# Redesigning an antibody Fv against an ESAT-6-like protein

The target was an ESAT-6-like protein from Streptosporangiales: MAQVSEKDLNEAIQWIGESAERIRGIQRTLDTANTDLNVSWQGDSRRAFIRVHQIWHERIDKILQTLIDLSESIRQANTNYRAFNEQAVQEISRIEQLLNAGMPSSMR

The starting Fv, numbered sequentially along its heavy (HC) and light (LC) chains: VH: QVQLQQSGPELEKPGASVKISCKASGYHFTIFDMNWVKQSHGKSLEWIGLIDLGGEKPSYNQKFRGKATLTVDKSSSTAYMDLLSLTSEDSAVYFCARDGISRNSLEYWGSGTPVTVSS VL: DIELTQSPAIMSASPGEKVTMTCSASSSDTKMHWYQQKSGTSPKRWIYDTSNLASGVPGRFSGSGSGNSYSLTISSVEAEDDATYYCQQGYKDILTFGSGTKVEIK

Predicted structure:
């Protein structure tokens, strides 16, 4: 049975951040290329390319938003997991006290 | 919650320099660009520049080249703007502002740092 | 460089009126963004990518436009809408703001 640790959740958050940073870097590269082409490329094919370029950014923006939303969900789950574990330890300790009062030492 | 906490008001003499800080919290600091915007009293907003925090590469409005310098300290999640050779024309409120997922808009704004240059 | 011409500079409205302000751009290949700024406060992103309302913006606001002409409309103004509204475009990591439309609610 695999258990998710706080460390695993923090590593996932970091990986999502690095992936988002890389994706935005690609967006910047595409913008630079688009700008460089604007100097020498004109006409209907250029206008069609601009439309595709805009659609590309819209799609990438959605991917970025999803990654950031996922990272926030993981961060919130990590917080809730920590609080749940602290409460559960207290309740388990109460149960252990009751059980140990009636249990032989060899079974503890 | 995204927060951009700016350093406090500055009062300086002409010819001096000032460094304004913008400490970011509540998001992945390096994913987004940090922008800086000037607003003179009762006037419109002027874009100064941005710094791409992933590559630490600044881009400037040509009007502010030589006036403003943008830097970042990733370890403290803090962006900085230096204003050099202050004159009375530099008296304004200066905002840091983070872009959004759409890189062309400014989603979150700091509270502003007033700079007053008295002669 | 992009130039943004915003009009009117100042307008007055009574509660319940529909108001429209415009922003003319010198470039037709970009989206328009709008900010609300109340006196003594930071700007807030209000509308982005021409027509998307920012989080928490009331539904009476709308943005539209294409090409060189963009508008922000308030279908039925309320007292809290008293503010200055700025349009903004960005291209190639260069951002330009309009001069603002001050809306006064009477």
């Amino acid at each position: 049975m695999a258990q998710v640790s706080e460390k695993d959740l923090n590593e996932a958050i970091q990986w999502i951040g690095e992936s988002a940073e890389r994706i935005r870097g690609i967006q910047r590269t595409l913008d630079t290329a688009n700008t460089d082409l604007n100097v020498s490329w004109q006409g209907d094919s250029r206008r069609a390319f601009i439309r595709v370029h805009q659609i590309w950014h819209e799609r990438i923006d959605k991917i970025l938003q999803t990654l950031i939303d996922l990272s926030e969900s993981i961060r919130q789950a990590n917080t809730n997991y920590r609080a749940f574990n602290e409460q559960a330890v207290q309740e388990i300790s109460r149960i252990e006290q009751l059980l140990n009062a009636g249990m032989p030492s060899s079974m503890r | 919650q995204v927060q951009l906490q700016q350093s406090g008001p500055e009062l300086e003499k002409p010819g001096a320099s000032v460094k304004i800080s913008c400490k970011a919290s509540g998001y992945h600091f390096t994913i987004f660009d940090m922008n800086w915007v000037k607003q003179s009293h009762g006037k419109s907003l002027e874009w100064i520049g941005l710094i791409d925090l992933g590559g630490e590469k600044p881009s400037y409005n040509q009007k502010f080249r030589g006036k403003a310098t943008l830097t970042v300290d990733k370890s403290s999640s803090t962006a900085y703007m230096d204003l050099l050779s202050l004159t009375s024309e530099d008296s304004a409120v200066y905002f840091c502002a983070r872009d959004g997922i759409s890189r062309n808009s400014l989603e979150y704004w700091g509270s502003g740092t007033p700079v007053t240059v008295s002669s | 460089d992009i130039e943004l011409t915003q009009s009117p500079a100042i307008m007055s409205a009574s509660p319940g009126e529909k108001v429209t302000m415009t922003c003319s751009a010198s470039s037709s290949d970009t989206k328009m963004h709008w900010y609300q700024q109340k006196s003594g406060t930071s700007p807030k992103r209000w509308i982005y990518d021409t027509s998307n309302l920012a989080s928490g913006v009331p539904g009476r606001f709308s943005g539209s436009g294409s090409g060189n002409s963009y508008s922000l409309t308030i279908s039925s103004v309320e007292a809290e809408d008293d503010a200055t509204y700025y349009c903004q475009q960005g291209y190639k990591d260069i951002l330009t703001f309009g001069s603002g439309t001050k809306v006064e609610i009477k």

All structures and effects of sequence changes here were predicted by computer, not measured.

## The heavy-chain loops and the charged helices

The first design was HC H28R + G54S + E56G. H28 lay against target I13 and G17 and hydrogen-bonded to S71, G54 grazed target E21, and E56 had no stable partner. Predicted affinity stayed about level. The arginine bonded to target Q14 and formed a salt bridge with E21, and the serine bonded to target R28, perhaps only offsetting the lost contacts.

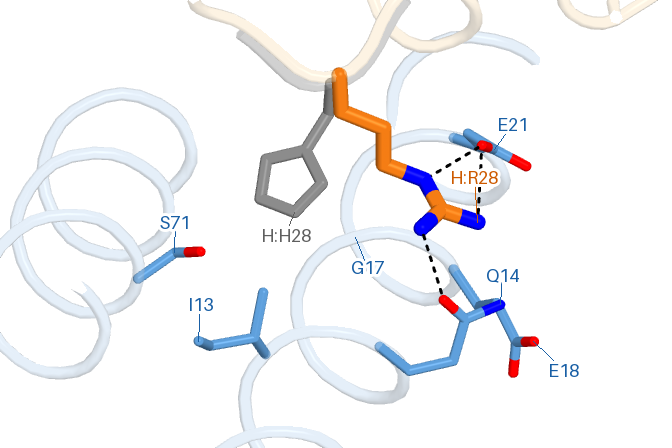
HC H28R near target Q14, E21 and S71, with the old side chain gray, the new one orange and target residues blue. Each close-up shows one of several predicted models, with close polar atoms joined by dashes; the discussion ignores those that don't recur across predictions.

Next came HC F32I + G54E + LC K92R, at residues that rested on target I68, E21 and T35, respectively. The modelled interaction got much weaker. No reliable pose emerged, though a glutamate beside target E21 could plausibly cause repulsion.

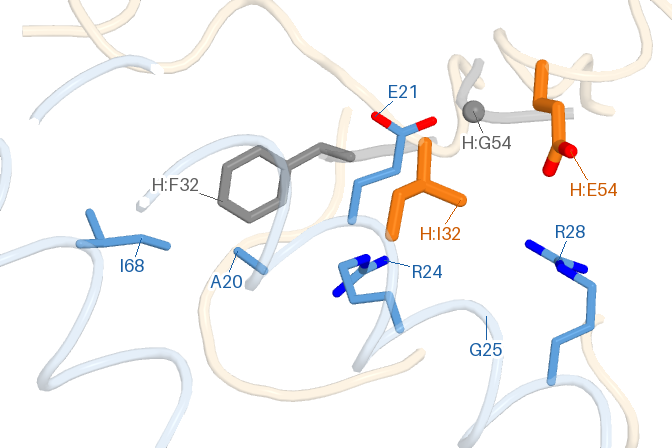
HC F32I + G54E, overlaid on the earlier pose, near target E21 and I68.

HC H28R + G54S returned with HC S102K + LC D93G. S102 skimmed target D61, while D93 paired with target R28. Computed binding hardly moved. The lysine bridged to target D61, but the D93 bridge and another from HC R103 to target D31 vanished, so gains and losses may have cancelled.

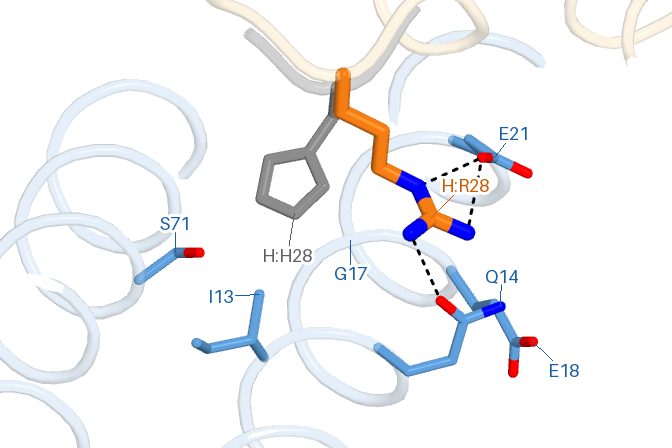
HC H28R beside target Q14, G17 and E21.

In HC R103Q + LC D29Y + K31H, the original arginine lay along target R24 and R28 and paired with D31. LC D29 had a backbone hydrogen bond with target Q54, and LC K31 brushed E58. Predicted affinity fell. Without a trustworthy pose, the cause remained open.

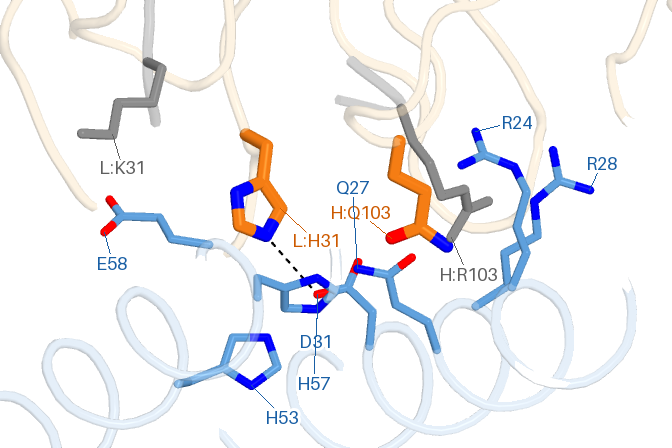
HC R103Q + LC K31H near target R24, R28, D31 and E58.

HC T30G + G54S + N104Y replaced a threonine bonded to target E21, the neighboring glycine and an asparagine with no lasting contact. This design was predicted to bind more tightly and became the running best. S54 bonded to target R28, Y104 just reached target D31, and HC H28 switched from target S71 to E21. Since G54S had appeared twice without a gain, the other substitutions or the combination probably mattered.

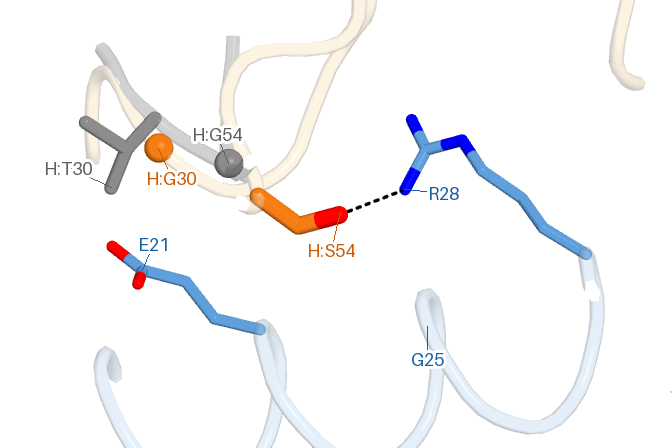
HC G54S + T30G near target E21, G25 and R28.

## Around target R24 and R28

HC G100D + R103L + LC K92E altered the glycine whose backbone bonded to target R24, the arginine paired with target D31 and the lysine on target T35. Computed binding dropped sharply. The pose was uncertain, but the tight approach to R24 may leave no room for a side chain at HC 100.

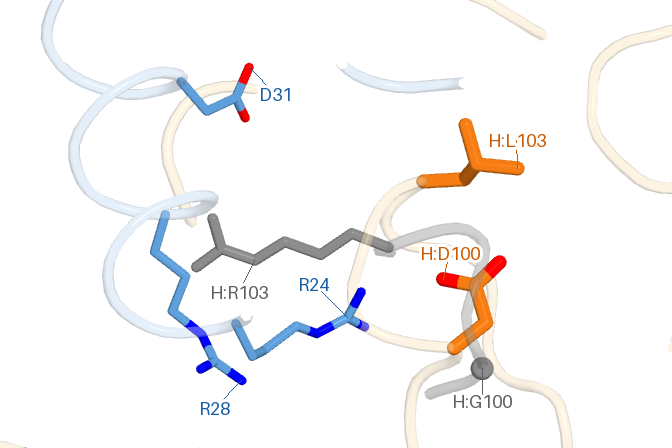
HC R103L + G100D, overlaid on the earlier pose, near target R24, R28 and D31.

The next design was HC H28Y + G30Y + I31N + LC Y91H. The three HC residues all touched target E21, I31 also met target A20 and R28, and Y91 had no steady partner. The changes were expected to reduce affinity greatly. No dependable pose was found, and remodelling so much of one loop may have disturbed its fit.

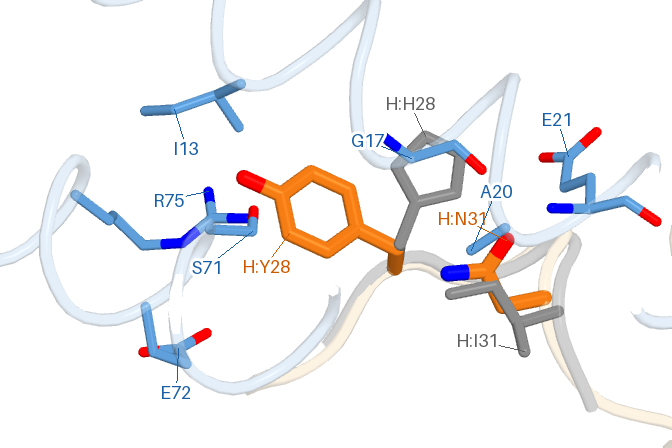
HC H28Y + I31N, overlaid on the earlier pose, near target G17, A20 and E21.

HC D99E + S102K + LC T30S lengthened an acid paired with target R24 and changed two residues without stable contacts. The modelled interaction got stronger, making this the running best. E99 bridged both target R24 and R28, and K102 paired with target D61. Longer side chains probably brought opposite charges within reach, although S102K had given no net gain in its earlier combination.

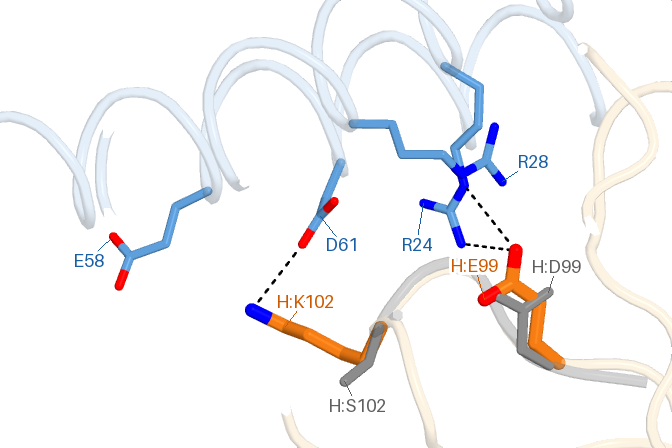
HC D99E + S102K with target R24, R28 and D61.

In HC G30L + F32Y + R103N, the glycine had grazed target E21, the phenylalanine sat on target R24 and I68, and the arginine paired with target D31. Predicted affinity fell steeply. With no credible pose, crowding at HC 30 or 32 was only one possibility.

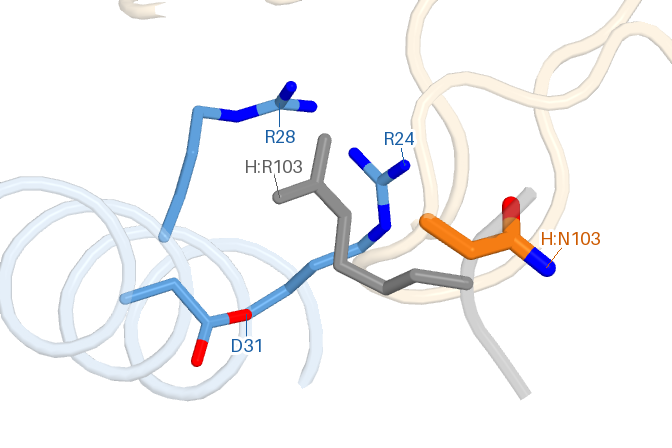
HC R103N near target R24, R28 and D31.

## The patches at target E21, D31 and D61

HC H28Y + I101V + K102T changed the histidine bonded to target E21, the isoleucine nestled against target D61, L64 and Q65, and the lysine paired with D61. Computed binding went down. Tyrosine kept the E21 bond, but valine no longer reached L64 and threonine could not form the salt bridge. Either loss could have contributed.

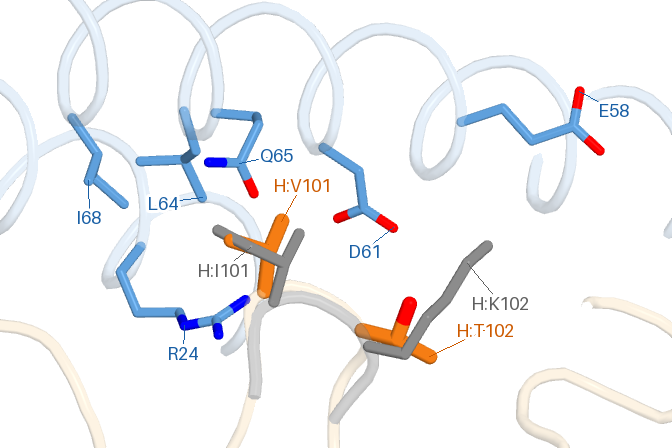
HC I101V + K102T near target D61, L64 and Q65.

Then came HC H28R + L53P + LC Y91D + D93G. H28 touched target G17, E18 and E21, L53 and Y91 brushed target E21 and T35, respectively, and D93 no longer had a partner. Predicted affinity rose, and this became the running best. The arginine bridged to target E21 and bonded to Q14 and the G17 backbone, while HC Y104 gained a hydrogen bond to target D31. Arginine suits that acidic patch, but its earlier neutral showings suggest that context mattered.

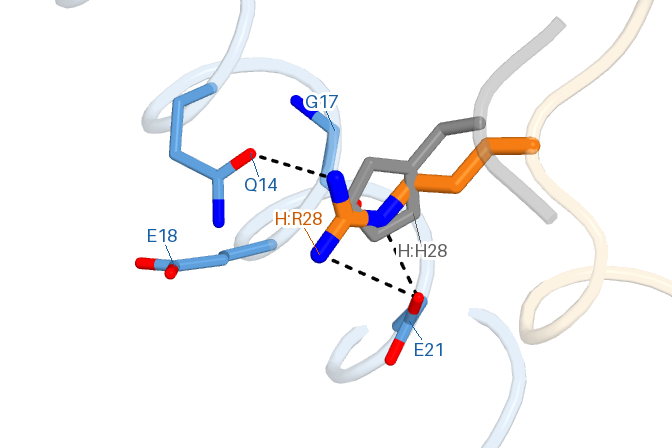
HC H28R with target Q14, G17, E18 and E21.

HC R28K + G30E + G100L + Y104F changed that arginine, the glycines beside target E21 and R24, and the tyrosine bonded to target D31. The design was predicted to bind far more weakly. No pose was convincing. Phenylalanine lacks the bonding hydroxyl, and filling either glycine position could have crowded the interface.

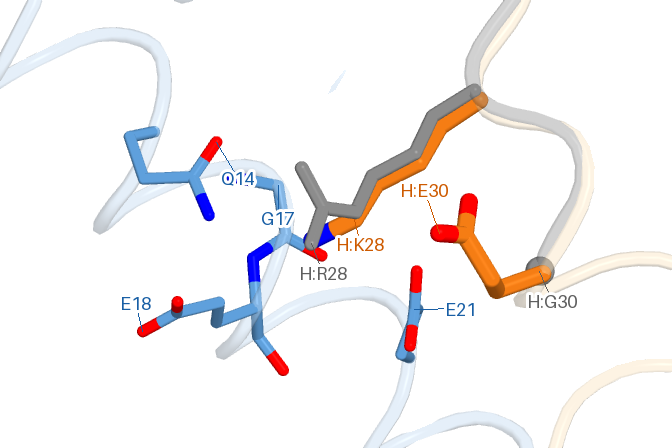
HC R28K + G30E, overlaid on the earlier pose, near target Q14, E18 and E21.

HC R28Y + K102T + Y104N + LC G93D replaced partners of target E21, D61 and D31, plus a glycine with no stable contact. The modelled interaction weakened. Tyrosine still bonded to target Q14 and E21, but the salt bridges to E21 and D61 and the Y104 bond to D31 were gone. Poorer pairing with these acids was a likely cause.

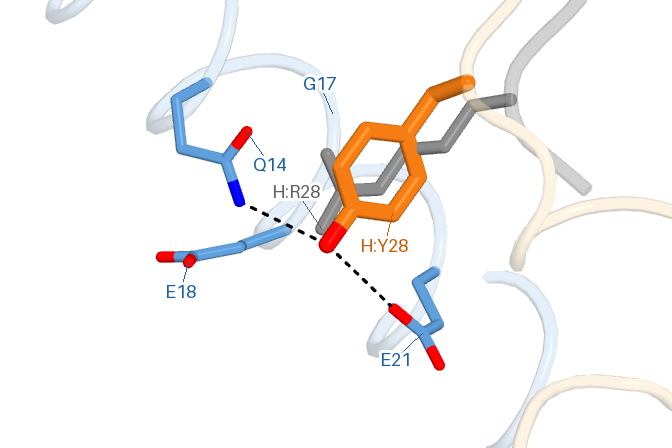
HC R28Y beside target Q14, E18 and E21.

In HC F32Y + G100V + R103S + Y104R, the first three original residues all met target R24, F32 also touched I68, and the last two engaged target D31. Computed binding plunged. Positions 100, 103 and 104 lost steady contact, and HC E99 lost its bridge to R24, suggesting that the third HC loop had come unseated.

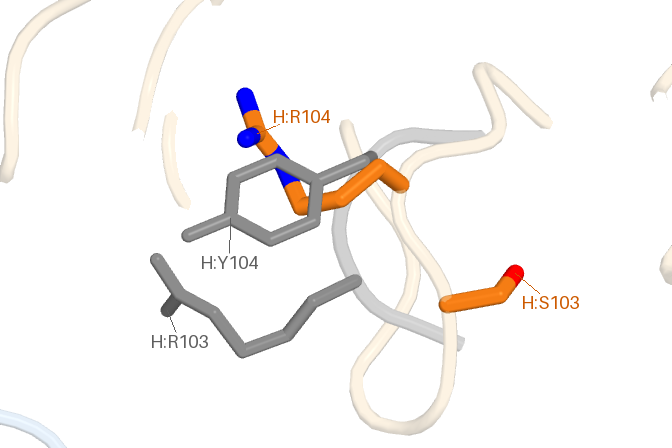
HC R103S + Y104R, with the old binder overlaid on the new pose and no target residue close enough to draw.

HC R28P + I31P + R103L removed the arginines paired with target E21 and D31 and the isoleucine on target A20 and E21. Predicted affinity was essentially unchanged, so the running best stood. P28 settled on target I68, P31 preserved the isoleucine's contacts, and L103 lay against target R24, Q27 and D31. New packing, a bridge from LC K92 to target D36 and relief from repulsion by the target's arginines may have offset the lost salt bridges.

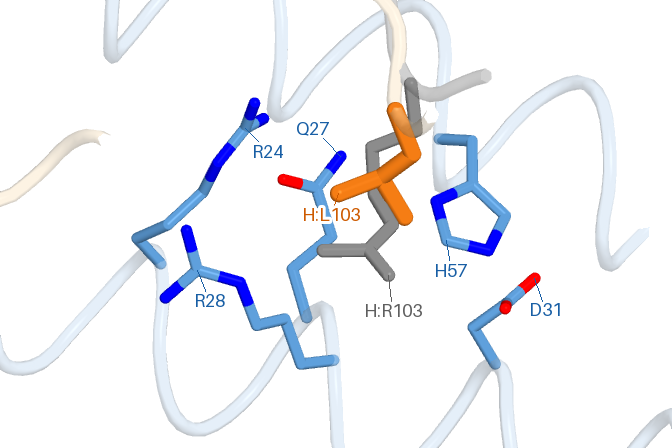
HC R103L near target R24, Q27, R28 and D31.

## What this target wants

The best design carried HC H28R + T30G + L53P + G54S + D99E + S102K + N104Y + LC T30S + Y91D + D93G. It was predicted to bind much more tightly than the start, with moderate confidence in its interface.

Its sequence: VH: QVQLQQSGPELEKPGASVKISCKASGYRFGIFDMNWVKQSHGKSLEWIGLIDPSGEKPSYNQKFRGKATLTVDKSSSTAYMDLLSLTSEDSAVYFCAREGIKRYSLEYWGSGTPVTVSS VL: DIELTQSPAIMSASPGEKVTMTCSASSSDSKMHWYQQKSGTSPKRWIYDTSNLASGVPGRFSGSGSGNSYSLTISSVEAEDDATYYCQQGDKGILTFGSGTKVEIK

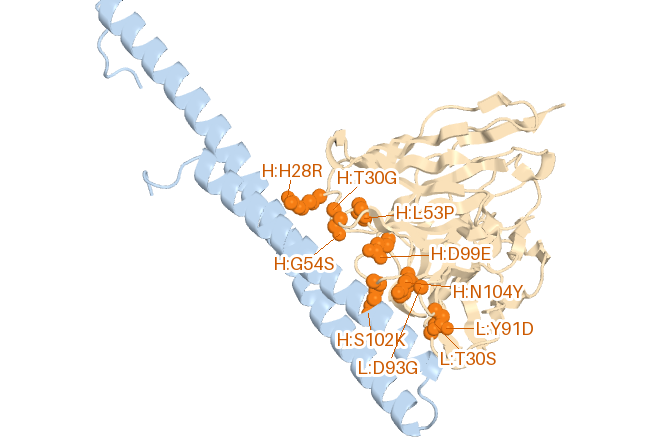
The final complex, with the target pale blue, the binder pale orange and side chains that differ from the start as orange spheres.

The predictions favored matching charges along the target's helices, mostly from the heavy chain. Acids at HC 33, 52 and 99 met target R24 and R28, lysine at HC 102 met target D61, and tyrosine at HC 104 bonded to target D31. Arginines at HC 28 and 103 paired with target E21 and D31, though one combination replaced both without a predicted cost.

They also favored hydrophobic packing from HC F32 on target I68 and HC I101 on target L64, with glycine at HC 30 and 100. The changes to avoid were bulky residues at HC 30 and replacements of HC F32 or G100, which appeared only in designs with much weaker computed binding. Because substitutions always came in groups, each of these preferences remains an inference.